# Tuning a helical minibinder against a YolD-like protein

The starting design was a 76-residue minibinder that laid two helices against a YolD-like protein from Secundilactobacillus, possibly a single domain of it.

Target sequence: MKNMLENAELTAIEAYQNNQVIEVDYQENAVTAKLTGLVNFVSDHDYFYLTRHGKVTQIHFQDVLNIDILHKKWWQLQLQTV

Starting design: SKKKRKMLRAMKKHLRNLREDYREVLKELKKAKKKKKSKKIKKLVKKLKEILAEIQFAINSSKRIIEKFEAEIAAS

Predicted complex (target, then binder):
């Protein structure tokens, strides 16, 4: 639990700094959800904001089940779907 | 605090990278506008303009968040 929380925070900060897309699996009201987007803000040890299509979702680090950096810029991914 | 200032530096790095992304997409838009017009090129131009707007929105949001965070640090 503590190692996953630290890993999620470090990963979110790295992606935020480098403006990289992440994919997050997280628990929301006892249901697993998945989002791909940009990290817009990272709080100290608590939560981050994930932006997708103009919508902002608050995700607490303790609710993160998996987090991956896709090593692609958001705008590059949007062009691929055209 | 030291941790808050580290986070502020991360926010400023994020903003710098957003501005770089804006410049990169703008360069791609200029390239697309120089190409011979076609239905495919028109769609590419439209999409690139949409992406520029999204990046500009993110830049403006990042600037506001940085300003608020700086004010919090100064008040503490």
């Amino acid at each position: 639990m503590k190692n996953m929380l630290e890993n999620a925070e470090l990963t979110a900060i790295e992606a935020y700094q480098n403006n990289q897309v992440i994919e997050v699996d997280y628990q929301e009201n006892a249901v697993t959800a998945k989002l791909t987007g940009l990290v817009n803000f990272v709080s100290d040890h608590d939560y981050f904001y994930l932006t997708r299509h103009g919508k902002v979702t608050q995700i607490h680090f303790q609710d993160v089940l998996n987090i991956d950096i896709l090593h692609k810029k958001w705008w590059q991914l949007q062009l691929q779907t055209v | 605090s030291k941790k808050k200032r580290k986070m502020l530096r991360a926010m400023k790095k994020h903003l710098r990278n957003l501005r770089e992304d804006y410049r990169e997409v703008l360069k791609e838009l200029k390239k697309a506008k120089k190409k011979k017009k076609s239905k495919k090129i028109k769609k590419l131009v439209k999409k690139l303009k949409e992406i520029l707007a999204e990046i500009q929105f993110a830049i403006n949001s990042s600037k506001r968040i940085i300003e608020k965070f700086e004010a919090e640090i100064a008040a503490s």

The binder's first helix ran past target Y16, Q17 and N19 to reach K73 and W75. Its second helix met target W74, W75, Q78 and L79, with I65 resting on target F41. All structures here were predicted, and every verdict on binding was computed from their interfaces rather than measured.

Each trial mutated the incumbent, the best design so far, and was compared with it. Mutations always refer to the binder.

## Around target Y16 and W74

Trial 1 combined H14F and E54S, and computed binding went down sharply. Binder H14 had packed on target Y16 and hydrogen-bonded to its backbone, while binder E54 had hydrogen-bonded to target W74. Phenylalanine cannot make the first bond and serine may be too short for the second, but the mutant gave no reliable pose in which to check.

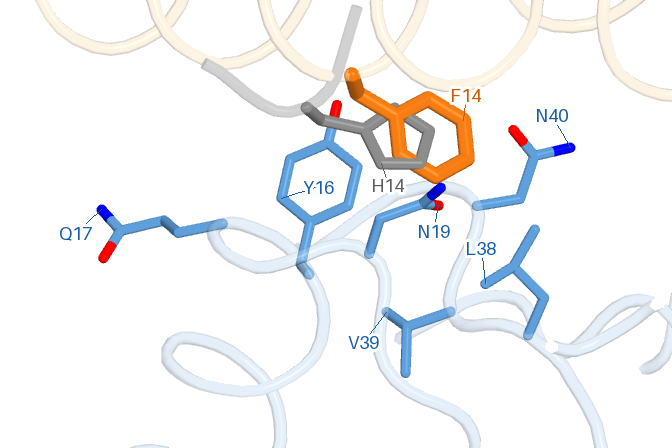
H14F beside target Y16, Q17 and N19, with the old side chain gray, the new one orange and target residues blue. The close-ups each come from a single predicted structure, whose polar contacts are dashed; the text counts only contacts that most of the models share.

With I51V and E54I, trial 2 ranked lower. Binder I51 had lain against target W75, Q78 and L79, whereas the shorter valine reached only W75. Isoleucine at 54 replaced the hydrogen bond to target W74 with packing. Either loss could have mattered.

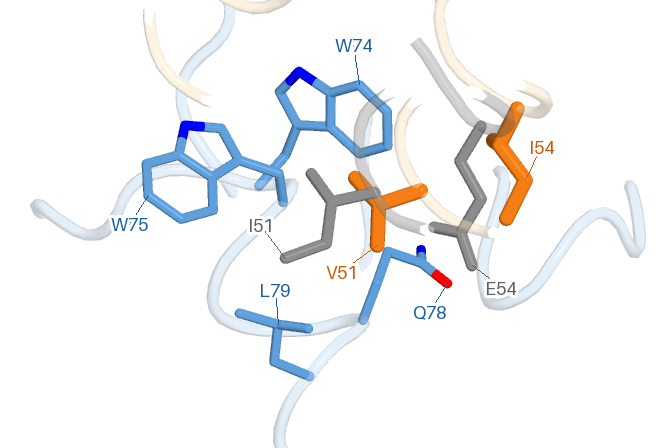
I51V and E54I with target W74, W75, Q78 and L79.

The calculation favored trial 3, A10V with I65H. Alanine had touched only target Q17, but valine also reached I13 and Y16, plausibly burying more nonpolar surface. Histidine merely grazed target N40 and F41, where isoleucine had packed on F41. The contacts pointed toward valine, though neither mutation was tested alone. Both entered the incumbent.

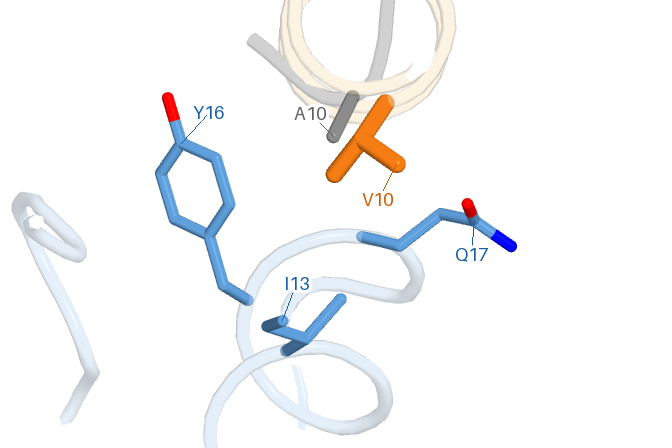
A10V with target I13, Y16 and Q17.

Trial 4, V10A with E54I, was expected to reduce affinity greatly. Returning to alanine gave up target I13 and Y16, leaving only Q17. Isoleucine again packed on target W74 in place of a polar side chain, so the cost could not be assigned to one position.

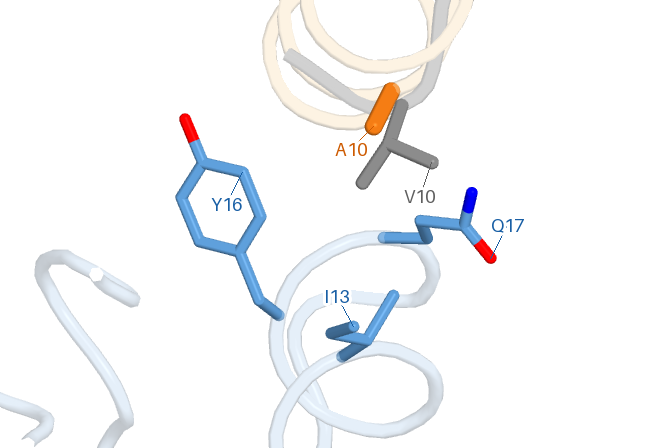
V10A with target I13, Y16 and Q17.

N17G and S38T left computed binding about level in trial 5, and neither was kept. Glycine lost the hydrogen bond from binder N17 to the backbone of target Q17, while binder K13 gained one to target N18, perhaps compensating. Loop position 38 made no lasting target contact as serine or threonine.

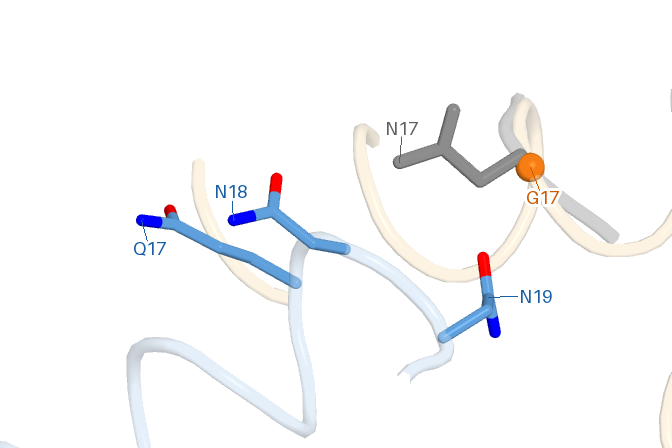
N17G with target Q17, N18 and N19.

## From target D44 across the interface

Computed binding went up in trial 6 with F69R alone. The phenylalanine, late in the second helix, had had no steady partner. Arginine came just within reach of target D44, although binder K3 lost its salt bridge to that residue. A positive charge near the aspartate may have helped, but so faint a contact explained little. R69 joined the incumbent.

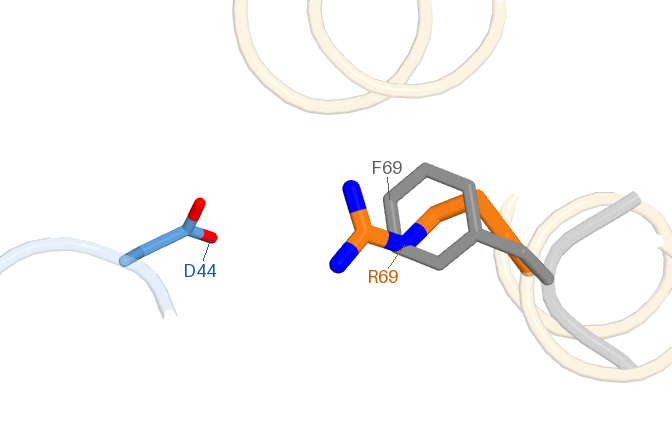
F69R with target D44.

Trial 7, E54V, ranked far lower. The glutamate only brushed target W74 in this incumbent, whereas valine packed on it, as binder I51 and I55 now did too. The added contacts did not explain the drop. The site may prefer a charged side chain, and valine also suits a helix less well than glutamate.

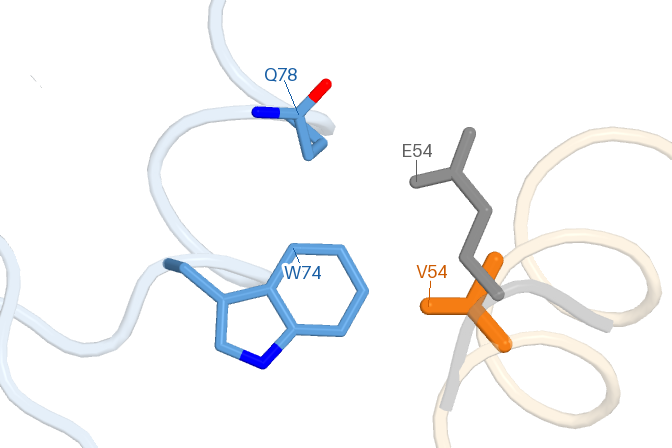
E54V with target W74 and Q78.

M11L was strongly disfavored by the calculation in trial 8. Both side chains packed on target Y16, but elsewhere binder I51 lost target Q78 and binder H65 lost target F41. Branched leucine may have seated the helices differently from slender, flexible methionine.

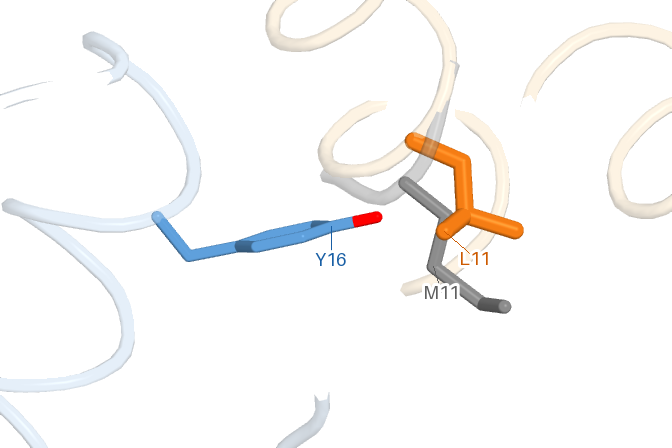
M11L with target Y16.

In trial 9, V10I and H65A sent computed binding down. Isoleucine met target I13, Y16 and Q17 just as valine had, but neighboring binder M11 came off Y16. Alanine gave up the packing that H65 made on target F41 in this incumbent. Crowding at 10 and lost coverage at 65 were both possible causes.

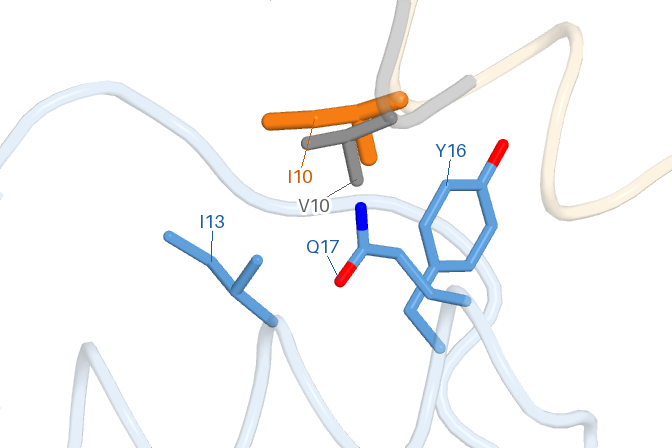
V10I with target I13, Y16 and Q17.

## Target N19 and its neighbors

Trial 10 paired L18Q with I55V and ranked about the same, so the incumbent stood. Glutamine made only glancing contact with target N19, on which leucine had packed, while binder H14 picked up packing there. Neither side chain at 55 engaged the target steadily, which may explain why shortening it was tolerated.

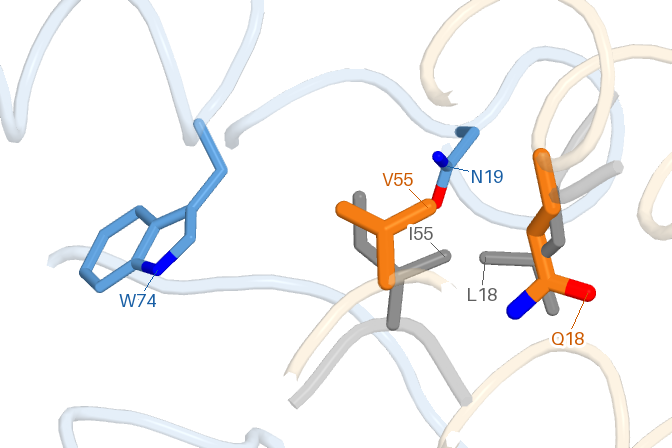
L18Q and I55V with target N19 and W74.

A steep fall in computed binding followed V10M and H14G in trial 11. Methionine put a longer side chain where valine had fitted against target I13, Y16 and Q17. Glycine removed the ring that packed on and hydrogen-bonded to target Y16, and it tends to loosen helices. No trustworthy pose emerged, so these explanations remained tentative.

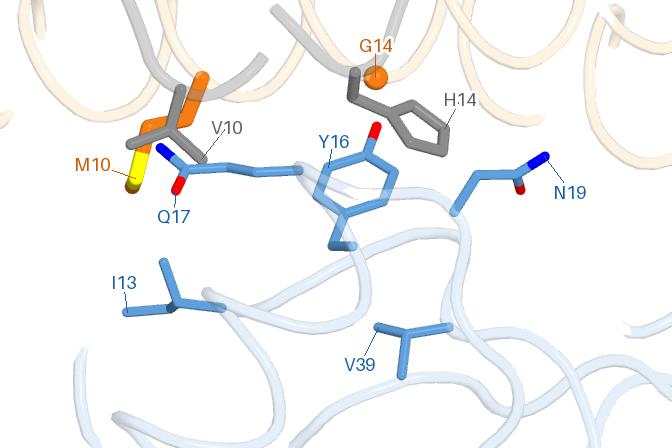
V10M and H14G with target I13, Y16, Q17 and N19.

Trial 12 introduced H14Y and I51W and ranked much lower. Tyrosine still packed on target Y16, but traded the bond to its backbone for bonds to target N40 and the V39 backbone. Tryptophan gained target W74 and lost L79. Meanwhile binder V10 and K13 left target Q17, and binder M11 left target Y16. The larger rings seemed to have displaced the binder, a reminder that new contacts can cost established ones.

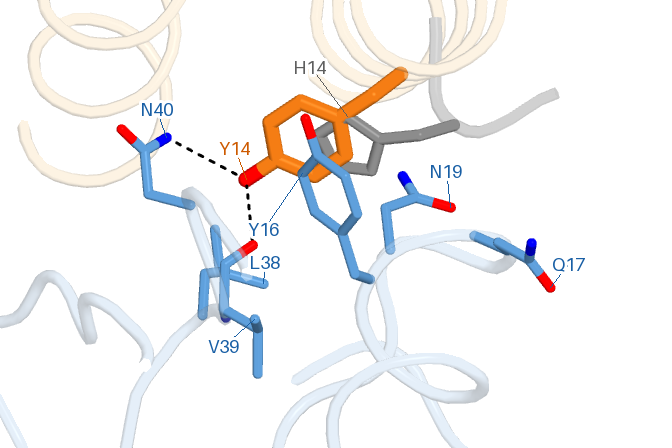
H14Y with target Y16, N19, V39 and N40.

## Along the target's tryptophan helix

V25F, in trial 13, was expected to reduce affinity. Phenylalanine packed on target W75 as valine had, but binder D21 stopped packing on target K73 and binder L48 lost target L79. The ring was probably too bulky to fit without moving its neighbors.

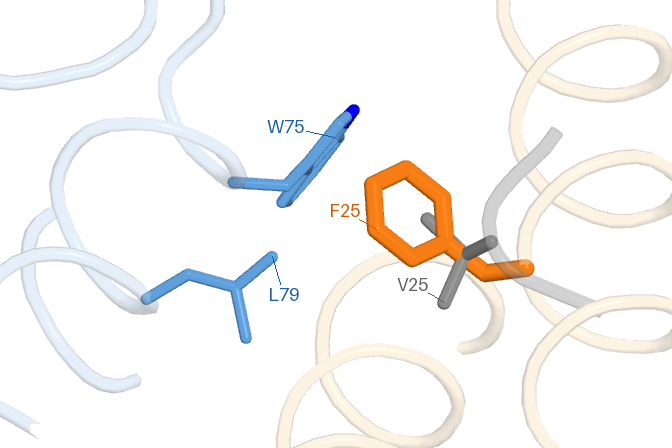
V25F with target W75 and L79.

The calculation disfavored L48I with E54V in trial 14. Isoleucine scarcely reached target L79, on which leucine had packed. Valine again lay against target W74, and binder M11 lost target Y16. Since E54V had already lowered computed binding alone, this result could not be pinned on L48I.

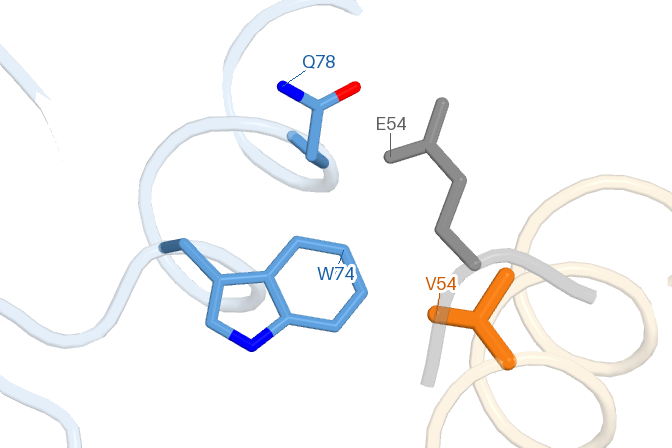
E54V with target W74 and Q78.

Trial 15, L18N with V25A, made little difference to computed binding and was not carried forward. Asparagine exchanged leucine's packing on target N19 for a hydrogen bond, a reasonable match for that amide. Alanine still touched target W75, suggesting that a small side chain sufficed at 25.

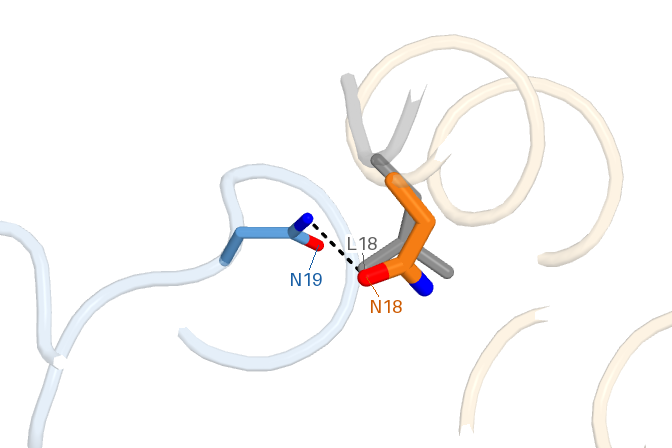
L18N with target N19.

V10I and E54L ranked far lower in trial 16. Isoleucine kept valine's contacts with target I13, Y16 and Q17, but binder M11 lost Y16, as in trial 9. Leucine made no lasting contact where glutamate had brushed target W74. Leucine suits helices well, so if position 54 contributed, lost polarity was a likelier common cause than helix stability.

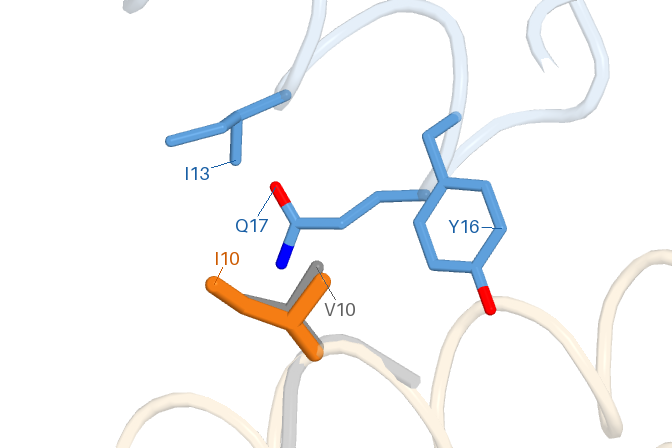
V10I with target I13, Y16 and Q17.

Computed binding held roughly steady with E28D in trial 17, and the incumbent stayed. The shorter aspartate kept the charge but lost glutamate's marginal contact with target W75, which apparently contributed little.

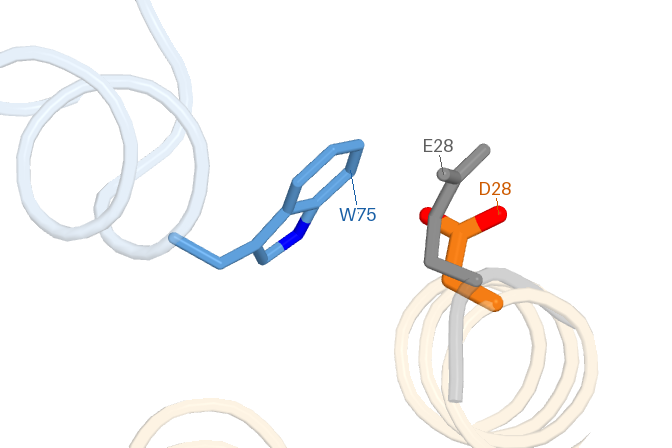
E28D with target W75.

Trial 18 combined D21M and A58F, and computed binding went up markedly. Methionine gave up aspartate's salt bridge to target K73, hydrogen bond to N19 and packing on W75, and instead packed on N19 and W74. Alanine at 58 had made no steady contact, but phenylalanine reached target L38, N40, T51 and W74. Together they probably buried more nonpolar surface around W74, though their shares were not separated. Both entered the incumbent.

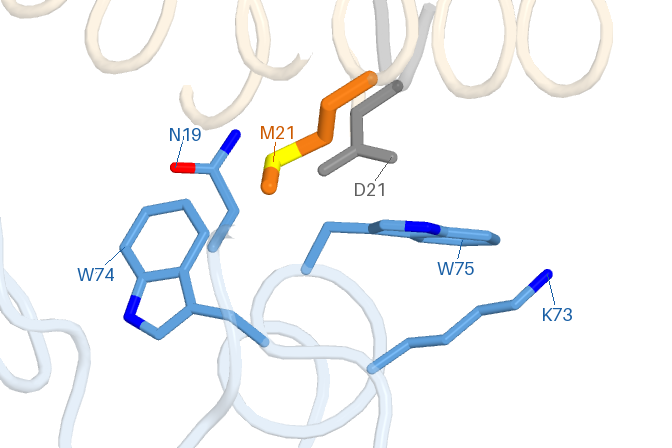
D21M with target N19, K73, W74 and W75.

## What the target asks of a binder

The best design overall carried A10V, D21M, A58F, I65H and F69R. It ranked far above the start, with a confidently predicted interface in which binder R69 formed a salt bridge to target D44 and binder E24 formed one to target K73.

Final design: SKKKRKMLRVMKKHLRNLREMYREVLKELKKAKKKKKSKKIKKLVKKLKEILAEIQFFINSSKRHIEKREAEIAAS

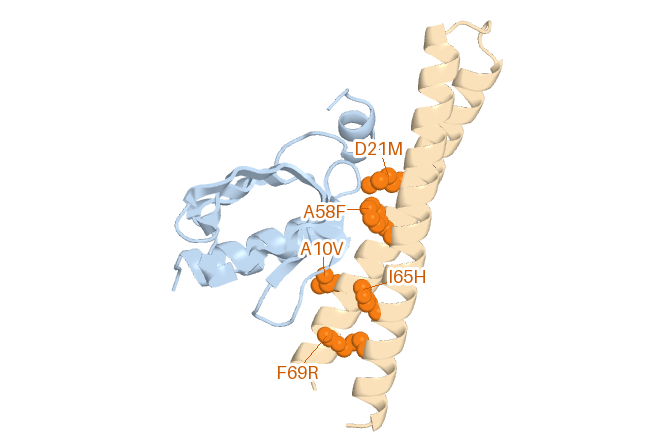
The whole final complex, with the target pale blue, the binder pale orange and side chains that differ from the start as orange spheres.

Around target I13, Y16 and Q17, the predictions favored a compact valine at binder position 10, a flexible methionine at 11 and a histidine at 14 that both packed and hydrogen-bonded. Leucine at 11 was costly by itself, while every replacement of V10 or H14 ranked lower in the company of another mutation.

Around target W74, they favored methionine at binder position 21 together with an aromatic ring at 58 reaching the target's strands. Binder L48 and I51 supplied medium-sized nonpolar packing against target W75, Q78 and L79. Farther along the second helix, the favored design had histidine at 65 on target F41 and a positive charge at 69 for target D44. Binder positions 17, 18, 28, 38 and 55 appeared tolerant of the substitutions tried.

The predictions argued against a bulky ring at binder position 25, against enlarging 14 and 51 together, and most consistently against replacing E54, since every design without that glutamate ranked lower. Added nonpolar bulk was favored where it seemed to fill unused space, and disfavored where it seemed to dislodge existing contacts.